Edits to a minibinder against Curved DNA-binding protein

Target, Curved DNA-binding protein: MEVKDYYKVLGVDKTATAEQIKKAYRKLAVKHHPDKNQGDKAAEEKFKEINEAYEVLSDKEKRGKYDQFGENYKYYEQHGGRPEDYDWSQYGGRQQGQGRSYQGNMEDLFGNGGGEGNFSDFFEQLFGSHFSGGGRRQQQGPARGRDVQATMEVSLEDAYSGATRQVEVNGSRLNIKLKPGLHEGQVIRLKGKGSPGRKEGEHGDLLITIQLAPHPQFELKGQDIYTDLPVPLYTAVLGGKLTVPTPGAALNMNIPAGTDSGKVFRLKGKGLPAYDHKGAAGDLYIKAVVHIPTQLTEKEKELFQQLSQLNEKGHA

Starting binder: SRLSEVLSKEEIDKLDRGEKVKKNYKGRLYEILMDDYGFIDVMYNKDGILKVVEMPLEELYDYLNQ

Modelled complex:
Amino acid sequence: MEVKDYYKVLGVDKTATAEQIKKAYRKLAVKHHPDKNQGDKAAEEKFKEINEAYEVLSDKEKRGKYDQFGENYKYYEQHGGRPEDYDWSQYGGRQQGQGRSYQGNMEDLFGNGGGEGNFSDFFEQLFGSHFSGGGRRQQQGPARGRDVQATMEVSLEDAYSGATRQVEVNGSRLNIKLKPGLHEGQVIRLKGKGSPGRKEGEHGDLLITIQLAPHPQFELKGQDIYTDLPVPLYTAVLGGKLTVPTPGAALNMNIPAGTDSGKVFRLKGKGLPAYDHKGAAGDLYIKAVVHIPTQLTEKEKELFQQLSQLNEKGHA
Amino acid sequence: SRLSEVLSKEEIDKLDRGEKVKKNYKGRLYEILMDDYGFIDVMYNKDGILKVVEMPLEELYDYLNQ
């Protein structure tokens, strides 16, 4: 049985902090990971050693036990002790026996998970009691991939009308249907589209958080949409039809005669749709902004002067 | 190092803690998250498509400058 020097495996000092151990592990794990070293048996074996070292050194209890073992074994060896005679029972692990076990205390007690867990005989000797309490096995690295969280910027128009958007994950393209009524911060889950498992486990999921882009014309307050509507002077005075912009299709609206700047019109149901059919769509609020002509012909000036005079006679 | 040309020390420390980093590089906003193995997910929008690409942290510089 080979005694492992986990600190040497990670290339860190015995006094290394947990953070230093984590950083060293990450660097080595990437370097020797099967994804980057397929078919390289030396890299595969090194990767197993790195994972075992981290399993021990990242856990305060296991690290303490390992450190105590190291001091005791060094003293034992310096005084002529032989590896096969070492008393492993002080660590709560299985004895390294040569067929002398009685009453079911066997060398195989390190065992039923050893080959499947990819842990060394040394690890099983030292920590085997941690496995016997329920038949559970420590995982070496993640069995399942990590969920990935991304942000997708969505225009108000797309949130209003719905859209199909594309997502590309490691070169593979997916279409996502965005239903009308999407709101800021809403999360869309794409099952199995996250990070792969490092041990051929299932992929995690891709979680897409919707972020609504600011719009130059429309302000969204809850489900209600606010915008200004330029109204020509003549339409404001005489009334008439005007095209009203929305984030979707434009609407035709009759403007009443005598509409002043600042008048707010409520277009019921023309705000943001209800996403899940719970409740009603919001409303569209438009504020009239009357624009007067700034360049007048001589005839137009005369007509405005006549209108001004008519207003004065009204007071007389 | 070349990585320091695209990520500050503070940004690398955030990745080490499992925190997402937002980085504007050559006019594009990237979001980056690192796993326990030193692989990163690089997430960005290009031409109306949300792209998610996984790579080792050490490859980020070359990826962003290709």

All structures and binding effects described here come from computation, not measurement.

1. The first candidate changes G to R at position 48, a binder loop residue whose backbone hydrogen-bonds to the target's R165. It is predicted to bind more avidly than the starting design and becomes the reference. R48 keeps the bond, lies against R165 and forms a salt bridge with the target's D158, gains that apparently outweigh the repulsion between neighbouring arginines.

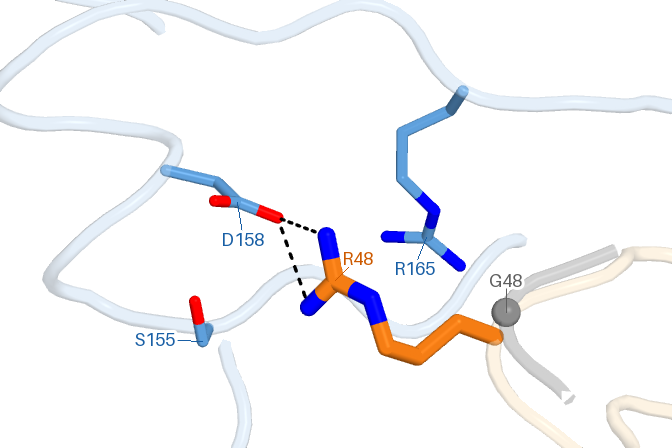
Position 48 changes from G (gray) to R (orange), beside target residues S155, D158 and R165 (blue). Here and below, any dashes link polar atoms that lie close in one sampled model; the text counts only contacts that most of the models share.

2. The edit is N to L at position 45, in the binder's third strand, where asparagine hydrogen-bonds to the backbone of the target's T151. Probably, this leaves the binder holding the target less tightly, and the reference stands. L45 finds no lasting partner, the pose shifts, and the binder's K20 and E31 lose bonds to the target backbone. Leucine's lack of a polar group is the likely cause.

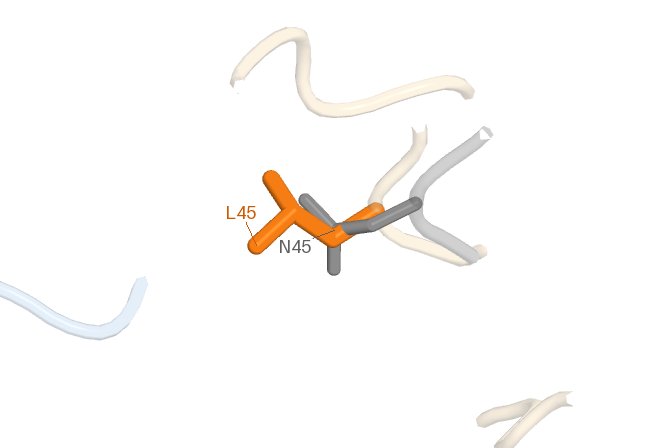
N to L at position 45, with the old binder laid onto the new pose and no target residue near enough to draw.

3. In the same strand, D to Y at position 41 replaces a residue that touches the target's V148 and hydrogen-bonds to its S195. According to the structural model, the edit increases binding, so it is carried forward. Y41 gives up that bond but rests against both residues. In the shifted pose, the binder's G18, M43 and V52 gain contacts with the target's R146, Q149 and V169, respectively. An aromatic ring plausibly suits the nonpolar V148 better than a carboxylate does.

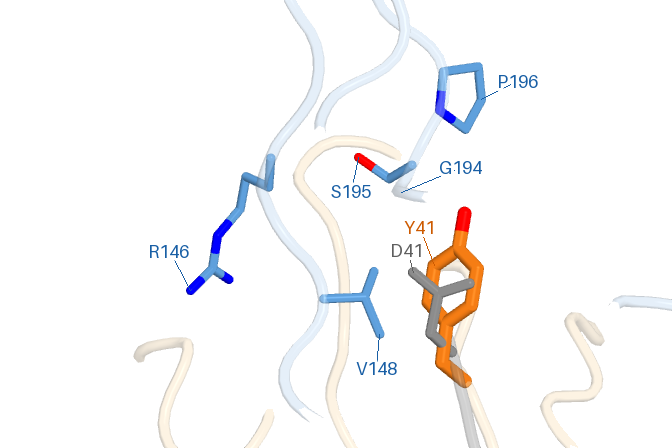
D to Y at position 41, with target residues R146, V148, G194, S195 and P196.

4. This candidate combines E to A at position 31, G to S at position 38 and F to M at position 39. Of these strand residues, only E31 consistently touches the target in the reference, hydrogen-bonding to T151. The predicted grip loosens greatly, and the edits are discarded. None of the new residues makes a stable contact, the pose moves, and the binder's G18 and M34 lose their backbone bonds to the target's R146. Removing the E31 bonds may contribute, but no edit can be singled out.

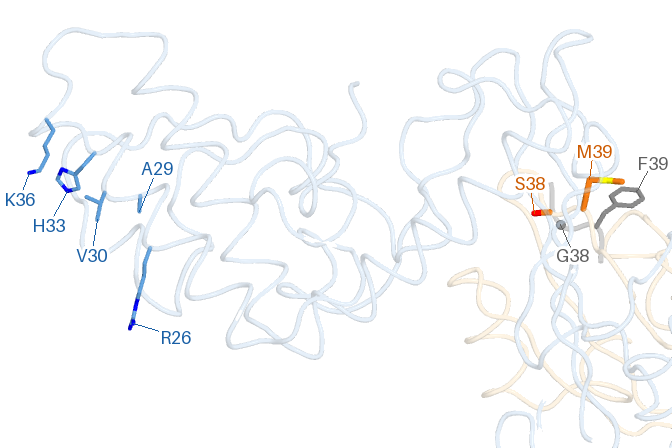
G to S at position 38 and F to M at position 39, with target residues R26, A29, V30, H33 and K36.

5. The binder's fourth strand receives I to T at position 49, L to Y at position 50 and E to Q at position 54. I49 touches the target's Q166, and the backbone of E54 bonds to its N170. L50 sits among target residues A150, T151, M152, V167 and I208 while pairing backbones with Q166 and E168. The combination is predicted to be a non-event for binding and is not kept. The old contacts at these positions survive, T49 adds a hydrogen bond to Q166, and Y50 adds one to the T151 backbone. Gains and losses may cancel, since the shifted pose costs the binder's G18 and E31 their bonds.

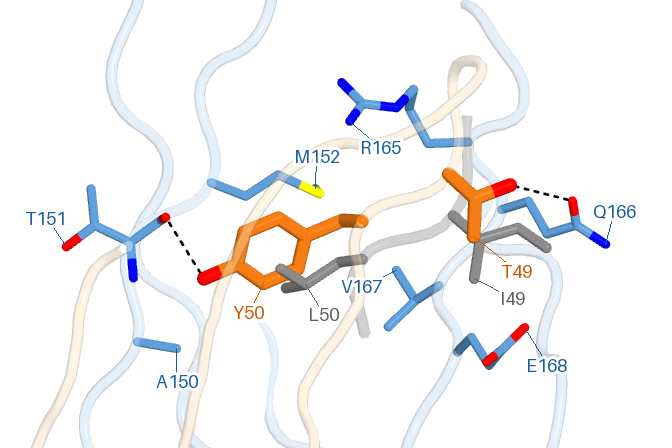
I to T at position 49 and L to Y at position 50, with target residues including A150, T151, M152, Q166 and V167.

6. The edit is K to V at position 46, a third-strand residue with no persistent target contact. Predicted binding is preserved, and the reference is unchanged. V46 also stays clear of the target, which presumably explains why the lost charge matters so little.

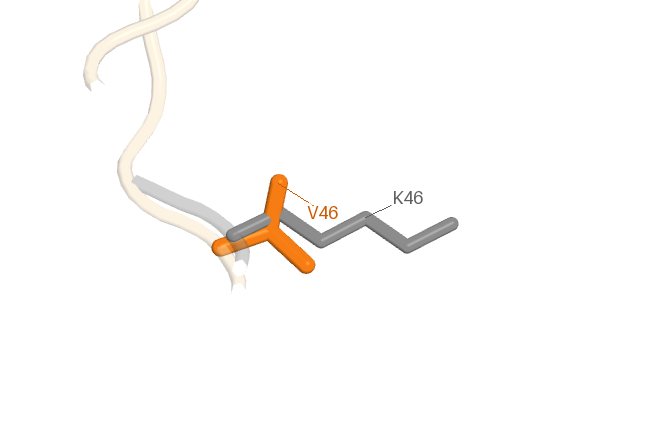
K to V at position 46, with the old binder laid onto the new pose and no target residue within drawing range.

7. G to A at position 18 adds a methyl group to a binder loop whose backbone bonds to the target's R146. This candidate is expected to bind far less avidly than the reference and is dropped. It cannot be placed on the target with confidence, so its contacts are unknown. Candidate 5 loses the same bond without a net penalty, which suggests another cause: the loop may need glycine's small size or unusual backbone angles.

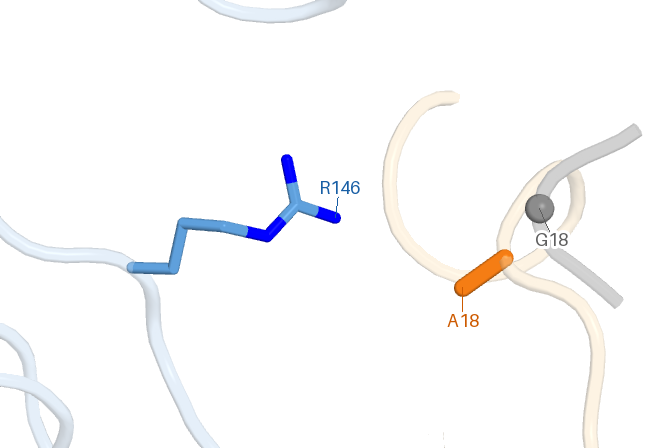
G to A at position 18, with the target's R146.

8. In the binder's second strand, L to V at position 33 shortens a side chain that leans on the target's V148. The binder probably holds just as tightly, and the reference stays. V33 only grazes V148, but in the adjusted pose the binder's K20 meets the target's Q149 and its D35 hydrogen-bonds to S195. These contacts may compensate.

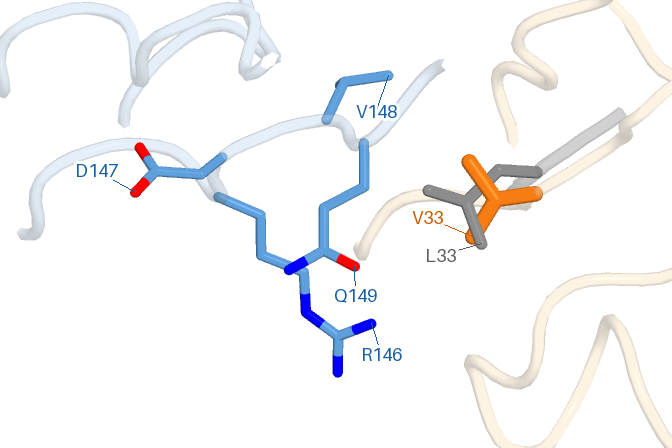
L to V at position 33, with target residues R146, D147, V148 and Q149.

9. D to E at position 36 lengthens an acidic loop residue that lies against the target's R146. In the model, binding is essentially unaffected, and the edit is left behind. E36 merely brushes the target's Y25, G141 and P142, suggesting that the original contact contributes little.

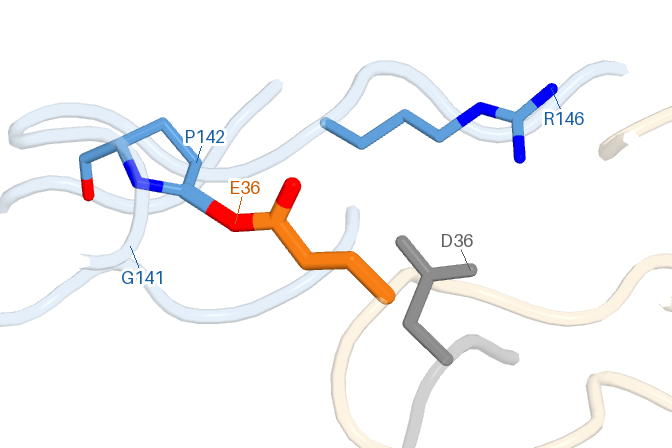
D to E at position 36, with target residues G141, P142 and R146.

10. This candidate has M to I at position 43, K to E at position 51 and E to S at position 59. In the reference, M43 spans the target's V148, Q149 and A150, K51 rests against its E168, and E59, in the third helix, has no regular partner. The computed grip loosens, so the reference is retained. I43 reaches only A150, E51 puts a negative charge beside E168, and S59 remains unengaged. Reduced packing and charge repulsion are both plausible causes, and this candidate cannot separate them.

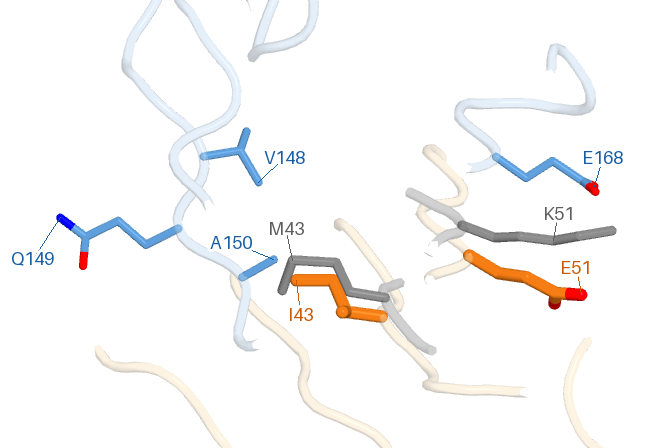
M to I at position 43 and K to E at position 51, with target residues V148, Q149, A150 and E168.

11. E to R at position 58 reverses a charge in the binder's third helix, where the glutamate has no sustained target contact. I read the prediction as neither a gain nor a loss for binding, and the edit is not adopted. The pose shifts, but R58 only skims the target's F110 and N112, probably too lightly to matter.

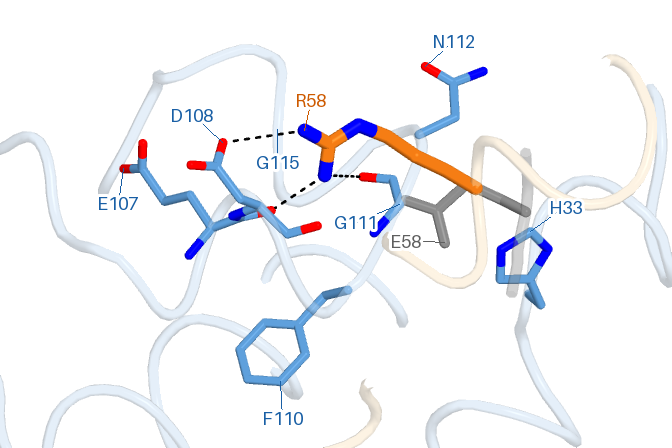
E to R at position 58, with the old binder laid onto the new pose and target residues including H33, F110 and N112.

12. K to D at position 51 alters only the fourth-strand lysine that rests against the target's E168. Predicted binding is greatly diminished, and the candidate is set aside. D51 brings like charges together, while the binder's G18, M43 and L50 lose contact with the target's R146, V148 and A150, respectively. Together with candidate 10, this suggests that an acid here repels E168 and unsettles the surrounding interface.

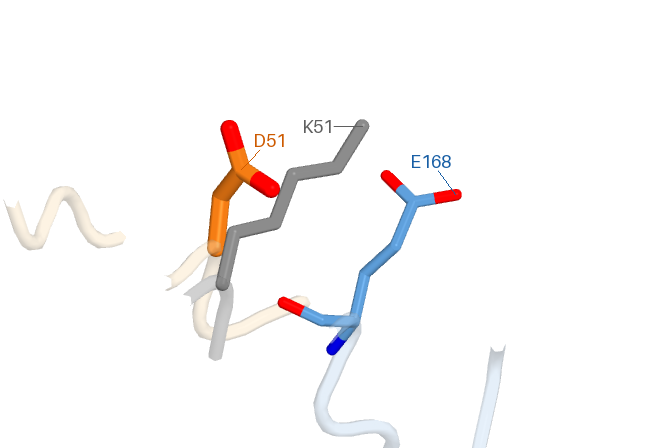
K to D at position 51, with the target's E168.

13. E to Y at position 58 puts an aromatic ring in place of the unengaged helical glutamate. The binder should bind about as avidly as the reference, which remains in place. Although the pose moves, Y58 finds no consistent partner. As with arginine, the position seems too peripheral to affect the result.

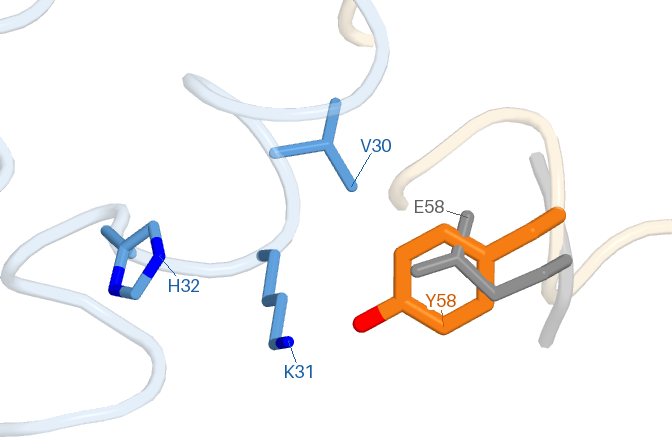
E to Y at position 58, with target residues V30, K31 and H32.

14. The edits are D to E at position 16, K to V at position 46 and E to R at position 54. In the reference, D16, in the second helix, and K46 lack stable target contacts, while the backbone of E54 bonds to the target's N170. Together, the edits probably leave the binder holding more tightly, and this candidate becomes the reference. E16 forms a salt bridge with the target's K23 and a backbone bond to its R26. R54 keeps the N170 bond and lies against the target's P196, and the binder's Y41 gains a bond to the backbone of G194. V46 touches nothing consistently and made no difference alone, so the longer side chains at 16 and 54 are the likelier contributors, though neither is isolated.

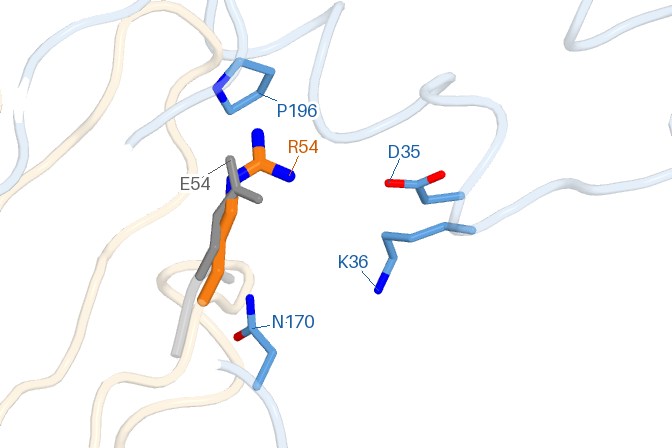
E to R at position 54, with target residues D35, K36, N170 and P196.

15. E to D at position 59 shortens a helical residue that now forms a salt bridge with the target's K36. The structural model shows binding about unchanged, and the edit is not kept. D59 loses the bridge, but the binder's E58 takes it over and its D36 pairs with the target's R26, perhaps making up the difference.

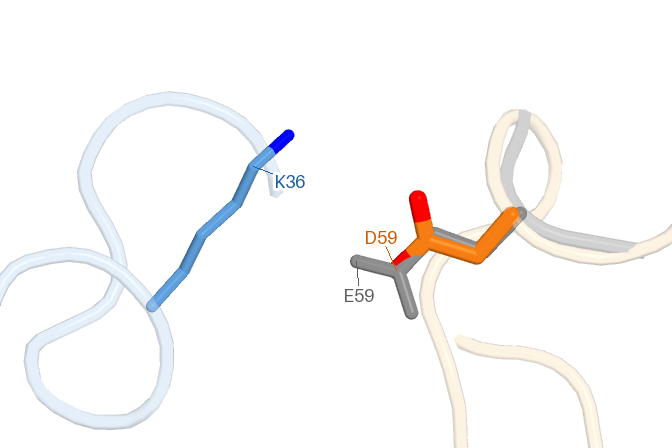
E to D at position 59, with the target's K36.

The best design overall is candidate 14, which carries E16, Y41, V46, R48 and R54. Its modelled interface is confident, and it is predicted to bind far better than the starting design.

Final binder: SRLSEVLSKEEIDKLERGEKVKKNYKGRLYEILMDDYGFIYVMYNVDRILKVVRMPLEELYDYLNQ

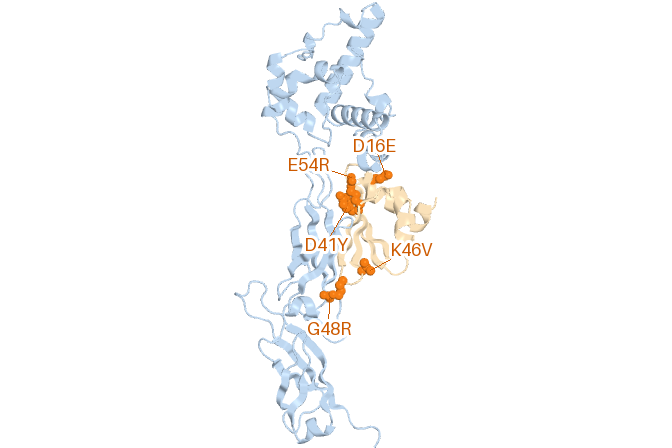
The whole final complex, with the target pale blue, the binder pale orange and side chains that differ from the start as orange spheres.

The predictions favor a binder whose fourth strand pairs, through L50 and V52, with the target backbone at Q166, E168 and N170. Position 50 appears to suit a large hydrophobic or aromatic side chain among the target's A150, M152, V167 and I208. Around this core, they favor arginine at 48 for the target's D158, tyrosine at 41 against V148 and S195, asparagine at 45 for the target backbone, lysine at 51 beside E168, and glycine at 18. Support for E31, M43, E16 and R54 is less direct because they are edited only in combinations. Binder positions 33, 36, 46, 58 and 59 tolerate the substitutions tried singly. The changes to avoid, on these predictions, are an acid at 51, leucine at 45 and even a side chain as small as alanine's at 18.